The target was a DUF6883 domain-containing protein from Cyanophyceae.

Target sequence: MKLSTDVIIPDAKINQYLLLYREQDDKSKFLAQGGFTQDNSEQLKQAILELIQTEEAIEDSSNQYGIFYRVEGNLKGINRNLAVVTIWLERAIDKKIQFITLKPKKEKKS

Starting nanobody, numbered sequentially along the chain: DVQLVESGGGLVQPGGSLRLSCAASGFTFSTYAMGWFRQAPGKEREFIGAISGSGSSAFYAISEKGRFTISRDNSKNTLYLQMNSLRPEDTAVYYCAKGPDSTPTVEYDADYWGQGTLVTVSS

The predicted pose of the binder on its target:
């Protein structure tokens, strides 16, 4: 199944989490390879929305807060595409779908 | 600056109990979900459980079978892990972790980690 595009992607998740450099578990250098920086953060949000329009969502886990879905695919970057895994929460309380995180799709090299 | 400092680790006999603490600073503690992880030598880091920002709800990885309890005291900016009925396989470095908001999704989106405290369970 595919997620609806009527989803919540908090601006702080984009700017203060994904695109902010961290010493550990940094995602900003990876995203910069696709041309995403804090200066064009809206383009990252739109690329995430395009990803869920084209790729299937797979239930990953569930708990009392809701159902977690993963959506894998190519994040359409400004200068190149990035292979990613995104995690989403369908919230038990109101059934709204919220973006949780994005990470590089790990390569076993093929 | 976000800081998380775990304490309370040490040597304990099988069947014993231990309470770990995580002192938090550099952020408004009560507005963020927190979690506990552990890493045994030679193994991947393992999620233990998470607790909401208010402390009103906690949940645990299936493997914990009711021996561990997560709590927090928001007036003291402190997260706790009560461990009972300890076994040698619980030997690990225990880490507290902060989520980016009050939703207890720390298993997926933890953004800051402590340096860890060692728990050794051995007779």

All structures and binding outcomes described here were computed, and no affinity measurements support them.

## Variant 1

S102D and D109N changed the binder's third complementarity-determining region (CDR3). Ser102 had no regular partner, whereas Asp109 formed a salt bridge with target Lys13 and lay against Ile100. Predicted affinity fell, and the starting design remained the template for further substitutions. The variant could not be placed reliably on the target. Loss of the charge opposite Lys13 was the likely cause, although the substitutions were not tested separately.

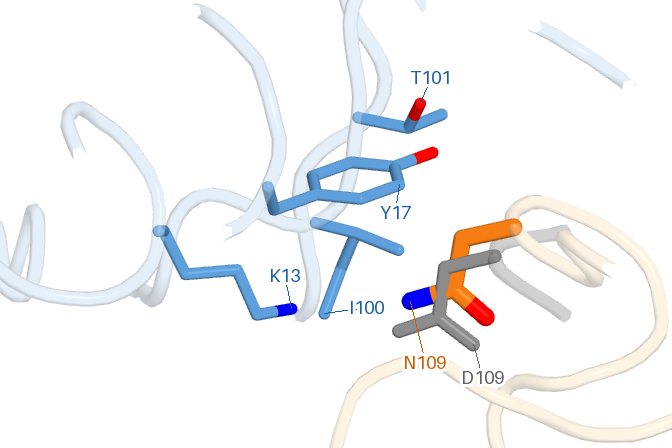
D109N is shown with the old side chain in gray, the new one in orange, and target Lys13, Tyr17, Ile100 and Thr101 in blue. The close-ups each come from a single predicted structure, whose polar contacts are dashed; only those that persist from model to model count as bonds in the text.

## Variant 2

T105S and D111N altered two CDR3 contacts: Thr105 rested on target Phe68 and Ile100, while Asp111 touched target Tyr17 and formed a salt bridge with Arg22. Predicted affinity rose, and this variant became the template. Ser105 kept both partners, and Asn111 packed against Tyr17 and Arg22 without the charge pairing. That salt bridge was therefore dispensable here, and the smaller serine may have fitted its site more easily.

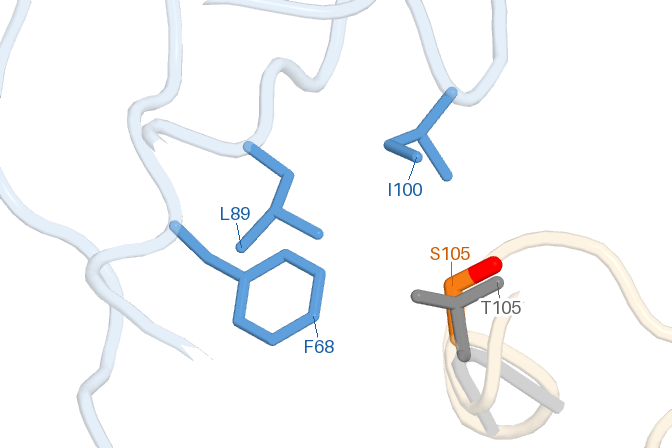
T105S is shown beside target Phe68, Leu89 and Ile100.

## Variant 3

In CDR3, P104F replaced a proline lying against target Tyr65, and S105M replaced the serine at target Phe68 and Ile100. A steep fall in predicted affinity followed, and the pair was discarded. No dependable binding geometry emerged. The larger side chains may have crowded the surface, and removing proline may have loosened the loop.

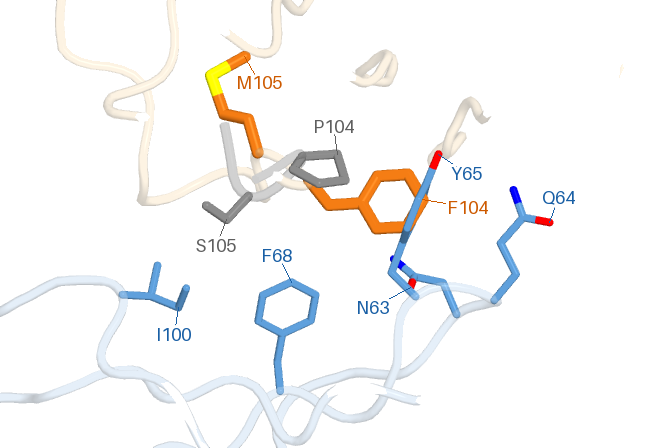
P104F and S105M are overlaid on the template's pose, near target Tyr65, Phe68 and Ile100.

## Variant 4

P100L and S105A changed CDR3 where Pro100 met target Lys13 and Tyr17, and Ser105 met Phe68 and Ile100. Predicted affinity fell, leaving the template unchanged. Both new residues kept those partners, but binder Asp109 lost its salt bridge to Lys13, Asn111 left Tyr17, and framework Trp113 lost its hydrogen bond to target Asp25. These indirect losses suggested that the loop had shifted.

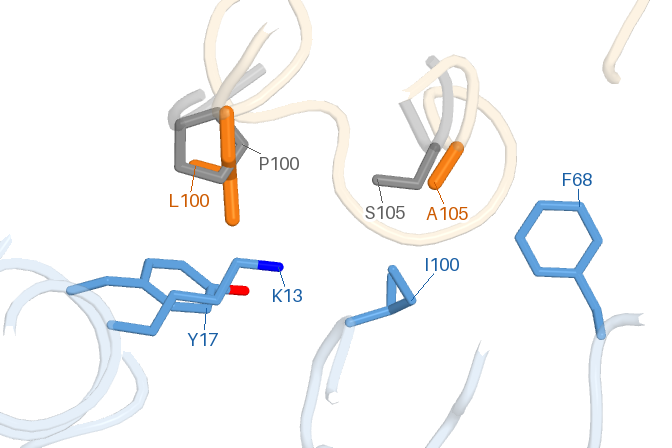
P100L and S105A appear with target Lys13, Tyr17, Phe68 and Ile100.

## Variant 5

F59M in CDR2 accompanied T103S, S105T and D109R in CDR3. Phe59 had contacted target Asn63 and Tyr65, Thr103 had hydrogen-bonded to target Gln98, Ser105 had touched Phe68 and Ile100, and Asp109 had paired with Lys13. The set lowered predicted affinity sharply and was dropped. The modelled complex was uncertain, but arginine facing the positively charged Lys13 was a plausible source of repulsion.

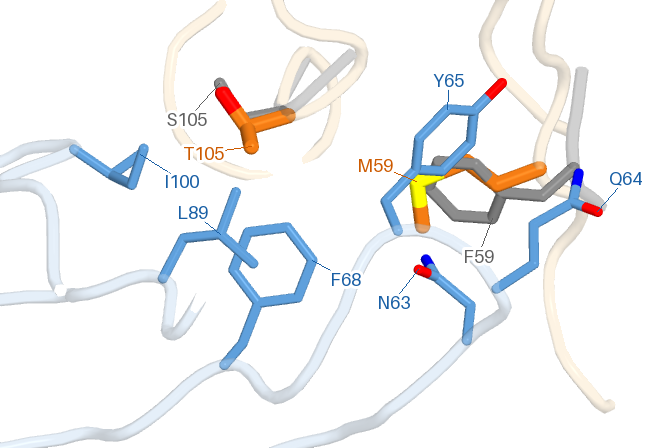
F59M and S105T are overlaid on the template's pose, near target Asn63, Tyr65, Phe68 and Ile100.

## Variant 6

T31D changed a CDR1 residue without a consistent contact, and S105T restored threonine at the CDR3 site facing target Phe68 and Ile100. Predicted affinity fell, so neither was kept. Asp31 found no lasting partner and Thr105 retained both, while binder Tyr108 stopped packing against target Asp60. The extra methyl group may have nudged Tyr108, though an effect of the new charge could not be excluded.

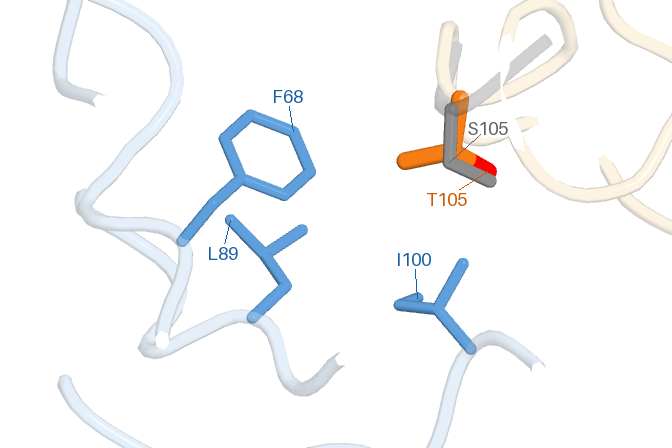
S105T is shown beside target Phe68, Leu89 and Ile100.

## Variant 7

A58D replaced a CDR2 alanine that grazed target Gln64, and S105Y replaced the CDR3 serine at target Phe68 and Ile100. With these, predicted affinity fell, and the template stood. Asp58 made a backbone hydrogen bond to Gln64, while Tyr105 left Phe68 and contacted target Tyr65, Leu89 and Ile100. Binder Tyr112 reached target Gln24, but binder Pro100 lost Lys13 and Trp113 lost its bond to Asp25. The bulky ring probably rearranged CDR3, gaining some contacts at the expense of others.

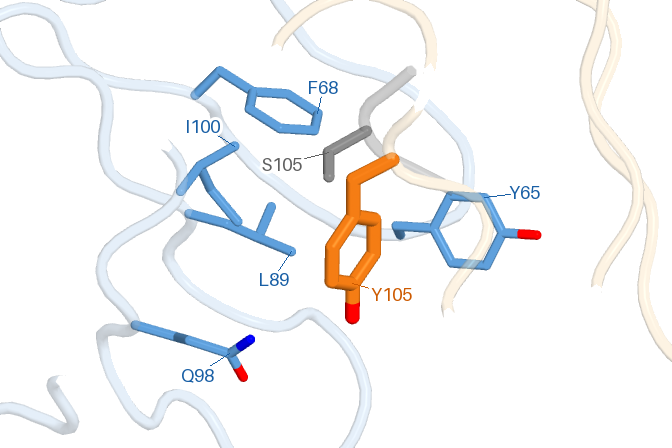
S105Y appears among target Tyr65, Phe68, Leu89, Gln98 and Ile100.

## Variant 8

S52N and A58T in CDR2 were combined with T103D and V106I in CDR3. Ser52 and Ala58 had brushed target Tyr65 and Gln64, respectively, Thr103 had bonded to target Gln98, and Val106 had no stable contact. Predicted affinity fell markedly, and the variant was set aside. Asn52 hydrogen-bonded to Tyr65, Thr58 made a backbone bond to Gln64, Asp103 held Gln98, and Ile106 remained unengaged. Binder Pro100 lost target Lys13, but the contacts did not explain so large a fall.

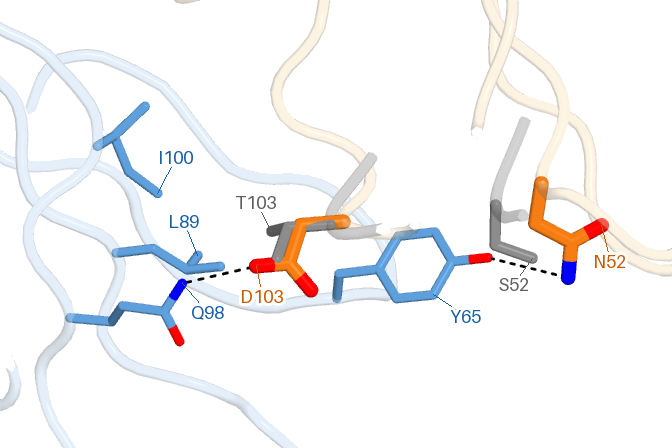
T103D and S52N are shown with target Tyr65, Leu89, Gln98 and Ile100.

## Variant 9

This variant carried S57N and F59Y in CDR2, and Y108F and A110V in CDR3. Ser57 and Phe59 had shared target Tyr65, Phe59 had also met Asn63, and Ala110 had skimmed Asp25. Binder Tyr108 had hydrogen-bonded to target Asp60 and Ser61 while lying against Asp60, Phe68 and Ile87. Predicted affinity fell far below that of the template, which was retained. No credible complex was obtained; removal of the Tyr108 hydroxyl, and hence its hydrogen bonding, was a likely contributor.

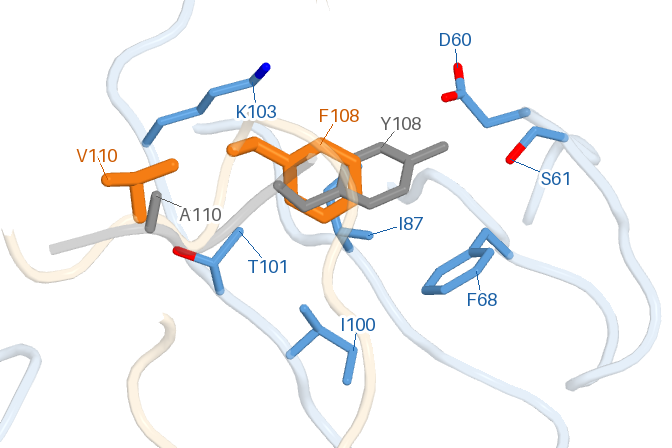
Y108F and A110V are overlaid on the template's pose, near target Asp60, Ser61, Phe68 and Ile87.

## Variant 10

S52Y and A58T enlarged two CDR2 residues that made only glancing contact with target Tyr65 and Gln64, respectively. The pair raised predicted affinity and entered the template. Tyr52 packed against Tyr65, and Thr58 formed a backbone hydrogen bond to Gln64. That bond had also appeared in variants 7 and 8, so the added aromatic packing was the more distinctive feature, although neither substitution was isolated.

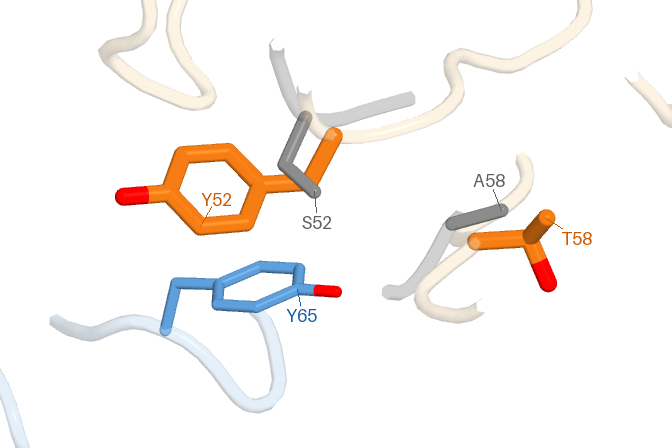
A58T and S52Y are shown with target Tyr65.

## Variant 11

Y52N removed the CDR2 ring resting on target Tyr65, and T103K replaced the CDR3 threonine bonded to target Gln98. Predicted affinity fell steeply, and both were rejected. The binder's position was left unresolved. Lost aromatic packing, or the cost of shielding a lysine charge from water, could have been responsible.

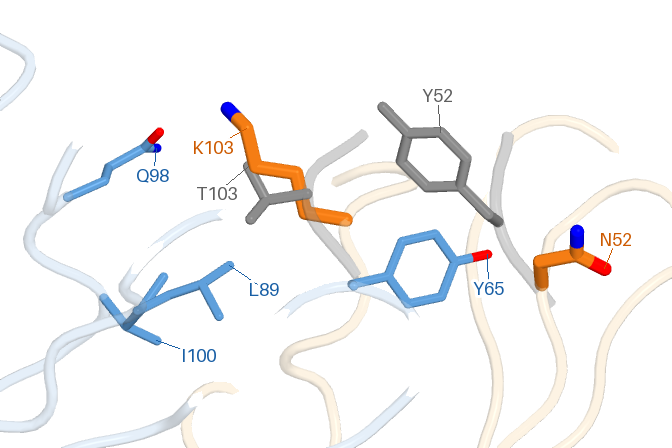
T103K and Y52N appear with target Tyr65, Leu89, Gln98 and Ile100.

## Variant 12

Y52L and T58H changed the CDR2 contacts with target Tyr65 and Gln64. In CDR3, S105M and D109V replaced the serine at target Phe68 and Ile100 and the aspartate at Lys13, Tyr17 and Ile100. The fall in predicted affinity was large, and nothing was carried forward. New contacts could not be assigned with confidence. Valine could not form the salt bridge, and methionine may again have been too large.

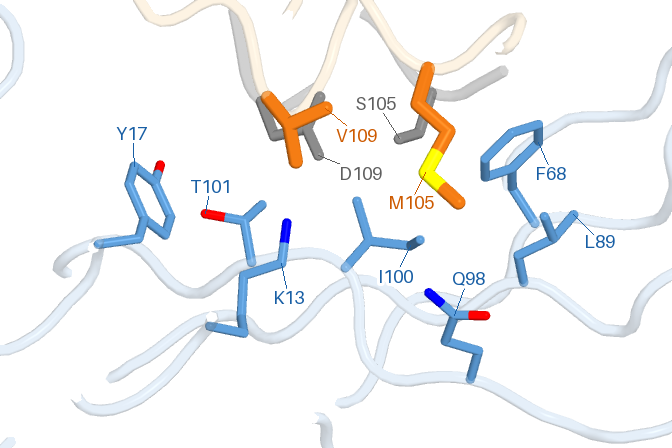
D109V and S105M are shown with target Lys13, Tyr17, Phe68 and Ile100.

## Variant 13

F59W and T103W introduced tryptophan where CDR2 Phe59 touched target Asn63 and Tyr65 and where CDR3 Thr103 bonded to target Gln98. Predicted affinity fell, and the template was kept. Trp59 retained only Tyr65, while Trp103 lay against target Arg91 and Gln98 without the hydrogen bond. The broad indole rings may have fitted one or both sites less closely.

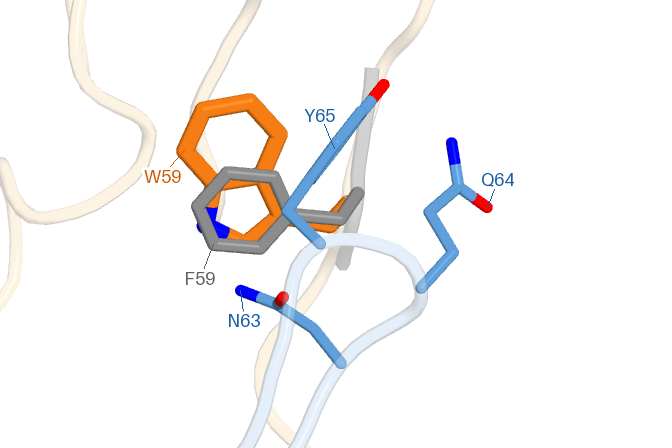
F59W is shown beside target Asn63, Gln64 and Tyr65.

## Variant 14

S57I and T58L in CDR2 came with P104F and N111D in CDR3. Ser57 and Pro104 had touched target Tyr65, Thr58 had bonded to Gln64, and Asn111 had rested on Tyr17. Together they sharply lowered predicted affinity and were not adopted. The model settled on no reliable arrangement. As in variant 3, replacing Pro104 may have disturbed the loop, while bulkier residues may have crowded Tyr65.

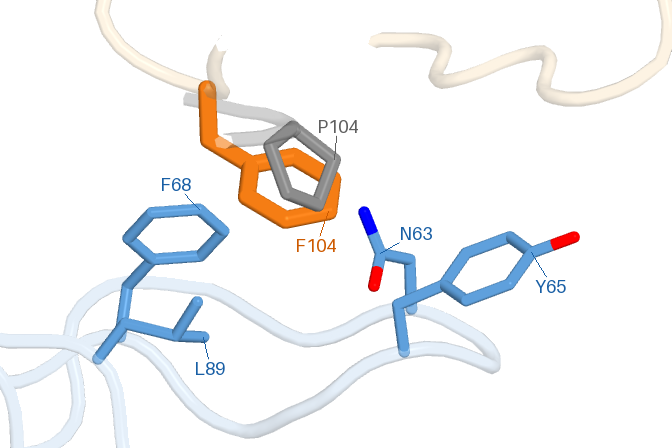
P104F appears with target Asn63, Tyr65, Phe68 and Leu89.

## Variant 15

D109T and A110R changed neighbouring CDR3 residues. Asp109 had paired with target Lys13 and touched Tyr17 and Ile100, while Ala110 had only just reached target Asp25. Predicted affinity fell substantially, so the template stayed. No trustworthy bound structure resulted, as with every earlier variant that replaced Asp109. This pattern pointed to the lost salt bridge, although arginine may have added to the cost.

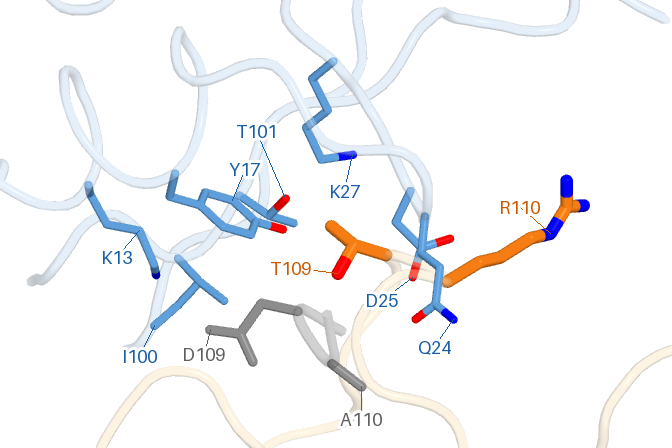
D109T and A110R are overlaid on the template's pose, near target Lys13, Tyr17, Asp25 and Ile100.

## Variant 16

F59Y in CDR2 accompanied S102D, T103M and E107R in CDR3. Phe59 had contacted target Asn63 and Tyr65, Ser102 had no regular partner, Thr103 had bonded to target Gln98, and Glu107 had grazed target Ser61. Predicted affinity rose, and all four joined the template. Tyr59 kept both partners, Asp102 stayed unengaged, and Arg107 still grazed Ser61. Met103 exchanged the hydrogen bond for light contact with target Leu89 and Gln98. These contacts did not explain the rise, but tolerance of S102D and F59Y supported the readings of variants 1 and 9.

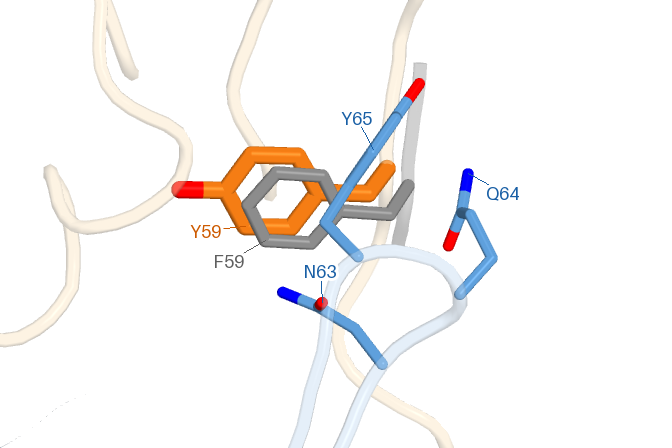
F59Y is shown beside target Asn63, Gln64 and Tyr65.

## Variant 17

S105R and Y108E introduced charges into CDR3. Ser105 had touched target Phe68 and Ile100, and Tyr108 had engaged target Asp60, Ser61, Phe68 and Ile87. Predicted affinity fell sharply, and the pair was discarded. No well-defined complex emerged. Glutamate probably sacrificed ring packing and repelled Asp60, while arginine seemed poorly suited to a compact, hydrophobic site.

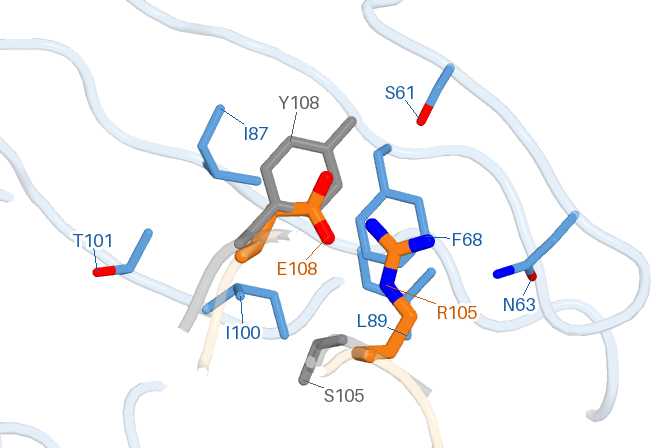
Y108E and S105R are overlaid on the template's pose, near target Ser61, Phe68, Ile87 and Ile100.

## Final design and target preferences

Variant 16 was the best design, with predicted affinity far above the start and a confidently modelled interface. It carried S52Y, A58T, F59Y, S102D, T103M, T105S, E107R and D111N.

Final sequence: DVQLVESGGGLVQPGGSLRLSCAASGFTFSTYAMGWFRQAPGKEREFIGAIYGSGSSTYYAISEKGRFTISRDNSKNTLYLQMNSLRPEDTAVYYCAKGPDDMPSVRYDANYWGQGTLVTVSS

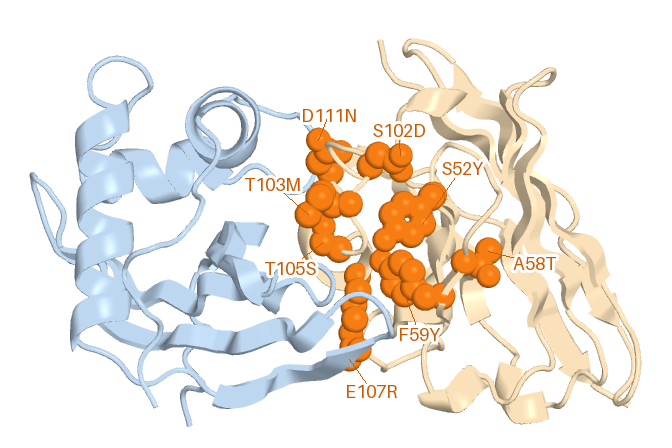
The whole final complex is shown with the target in pale blue, the binder in pale orange, and side chains that differ from the start as orange spheres.

The predictions favored a CDR3 anchored by tyrosine at 108, which combined hydrogen bonds to target Asp60 and Ser61 with packing against Phe68 and Ile87, and by aspartate at 109, opposite target Lys13. They also favored a small serine at 105, against target Phe68 and Ile100, and prolines at 100 and 104, against target Tyr17 and Tyr65, respectively. Neutral Asn111 sufficed beside target Arg22.

In CDR2, the preferred arrangement surrounded target Tyr65 with binder Tyr52, Ser57 and Tyr59, while Thr58 made a backbone bond to target Gln64. Framework Glu44 formed a salt bridge with target Lys106, and framework Trp113 bonded to target Gln24 and Asp25, though neither binder position was varied.

Because substitutions always came in groups, preferences at single positions remained inferences. Within that limit, the predictions favored avoiding bulk at 105, a charge at 103, replacement of either proline, and loss of the Tyr108 hydroxyl or the Asp109 carboxylate.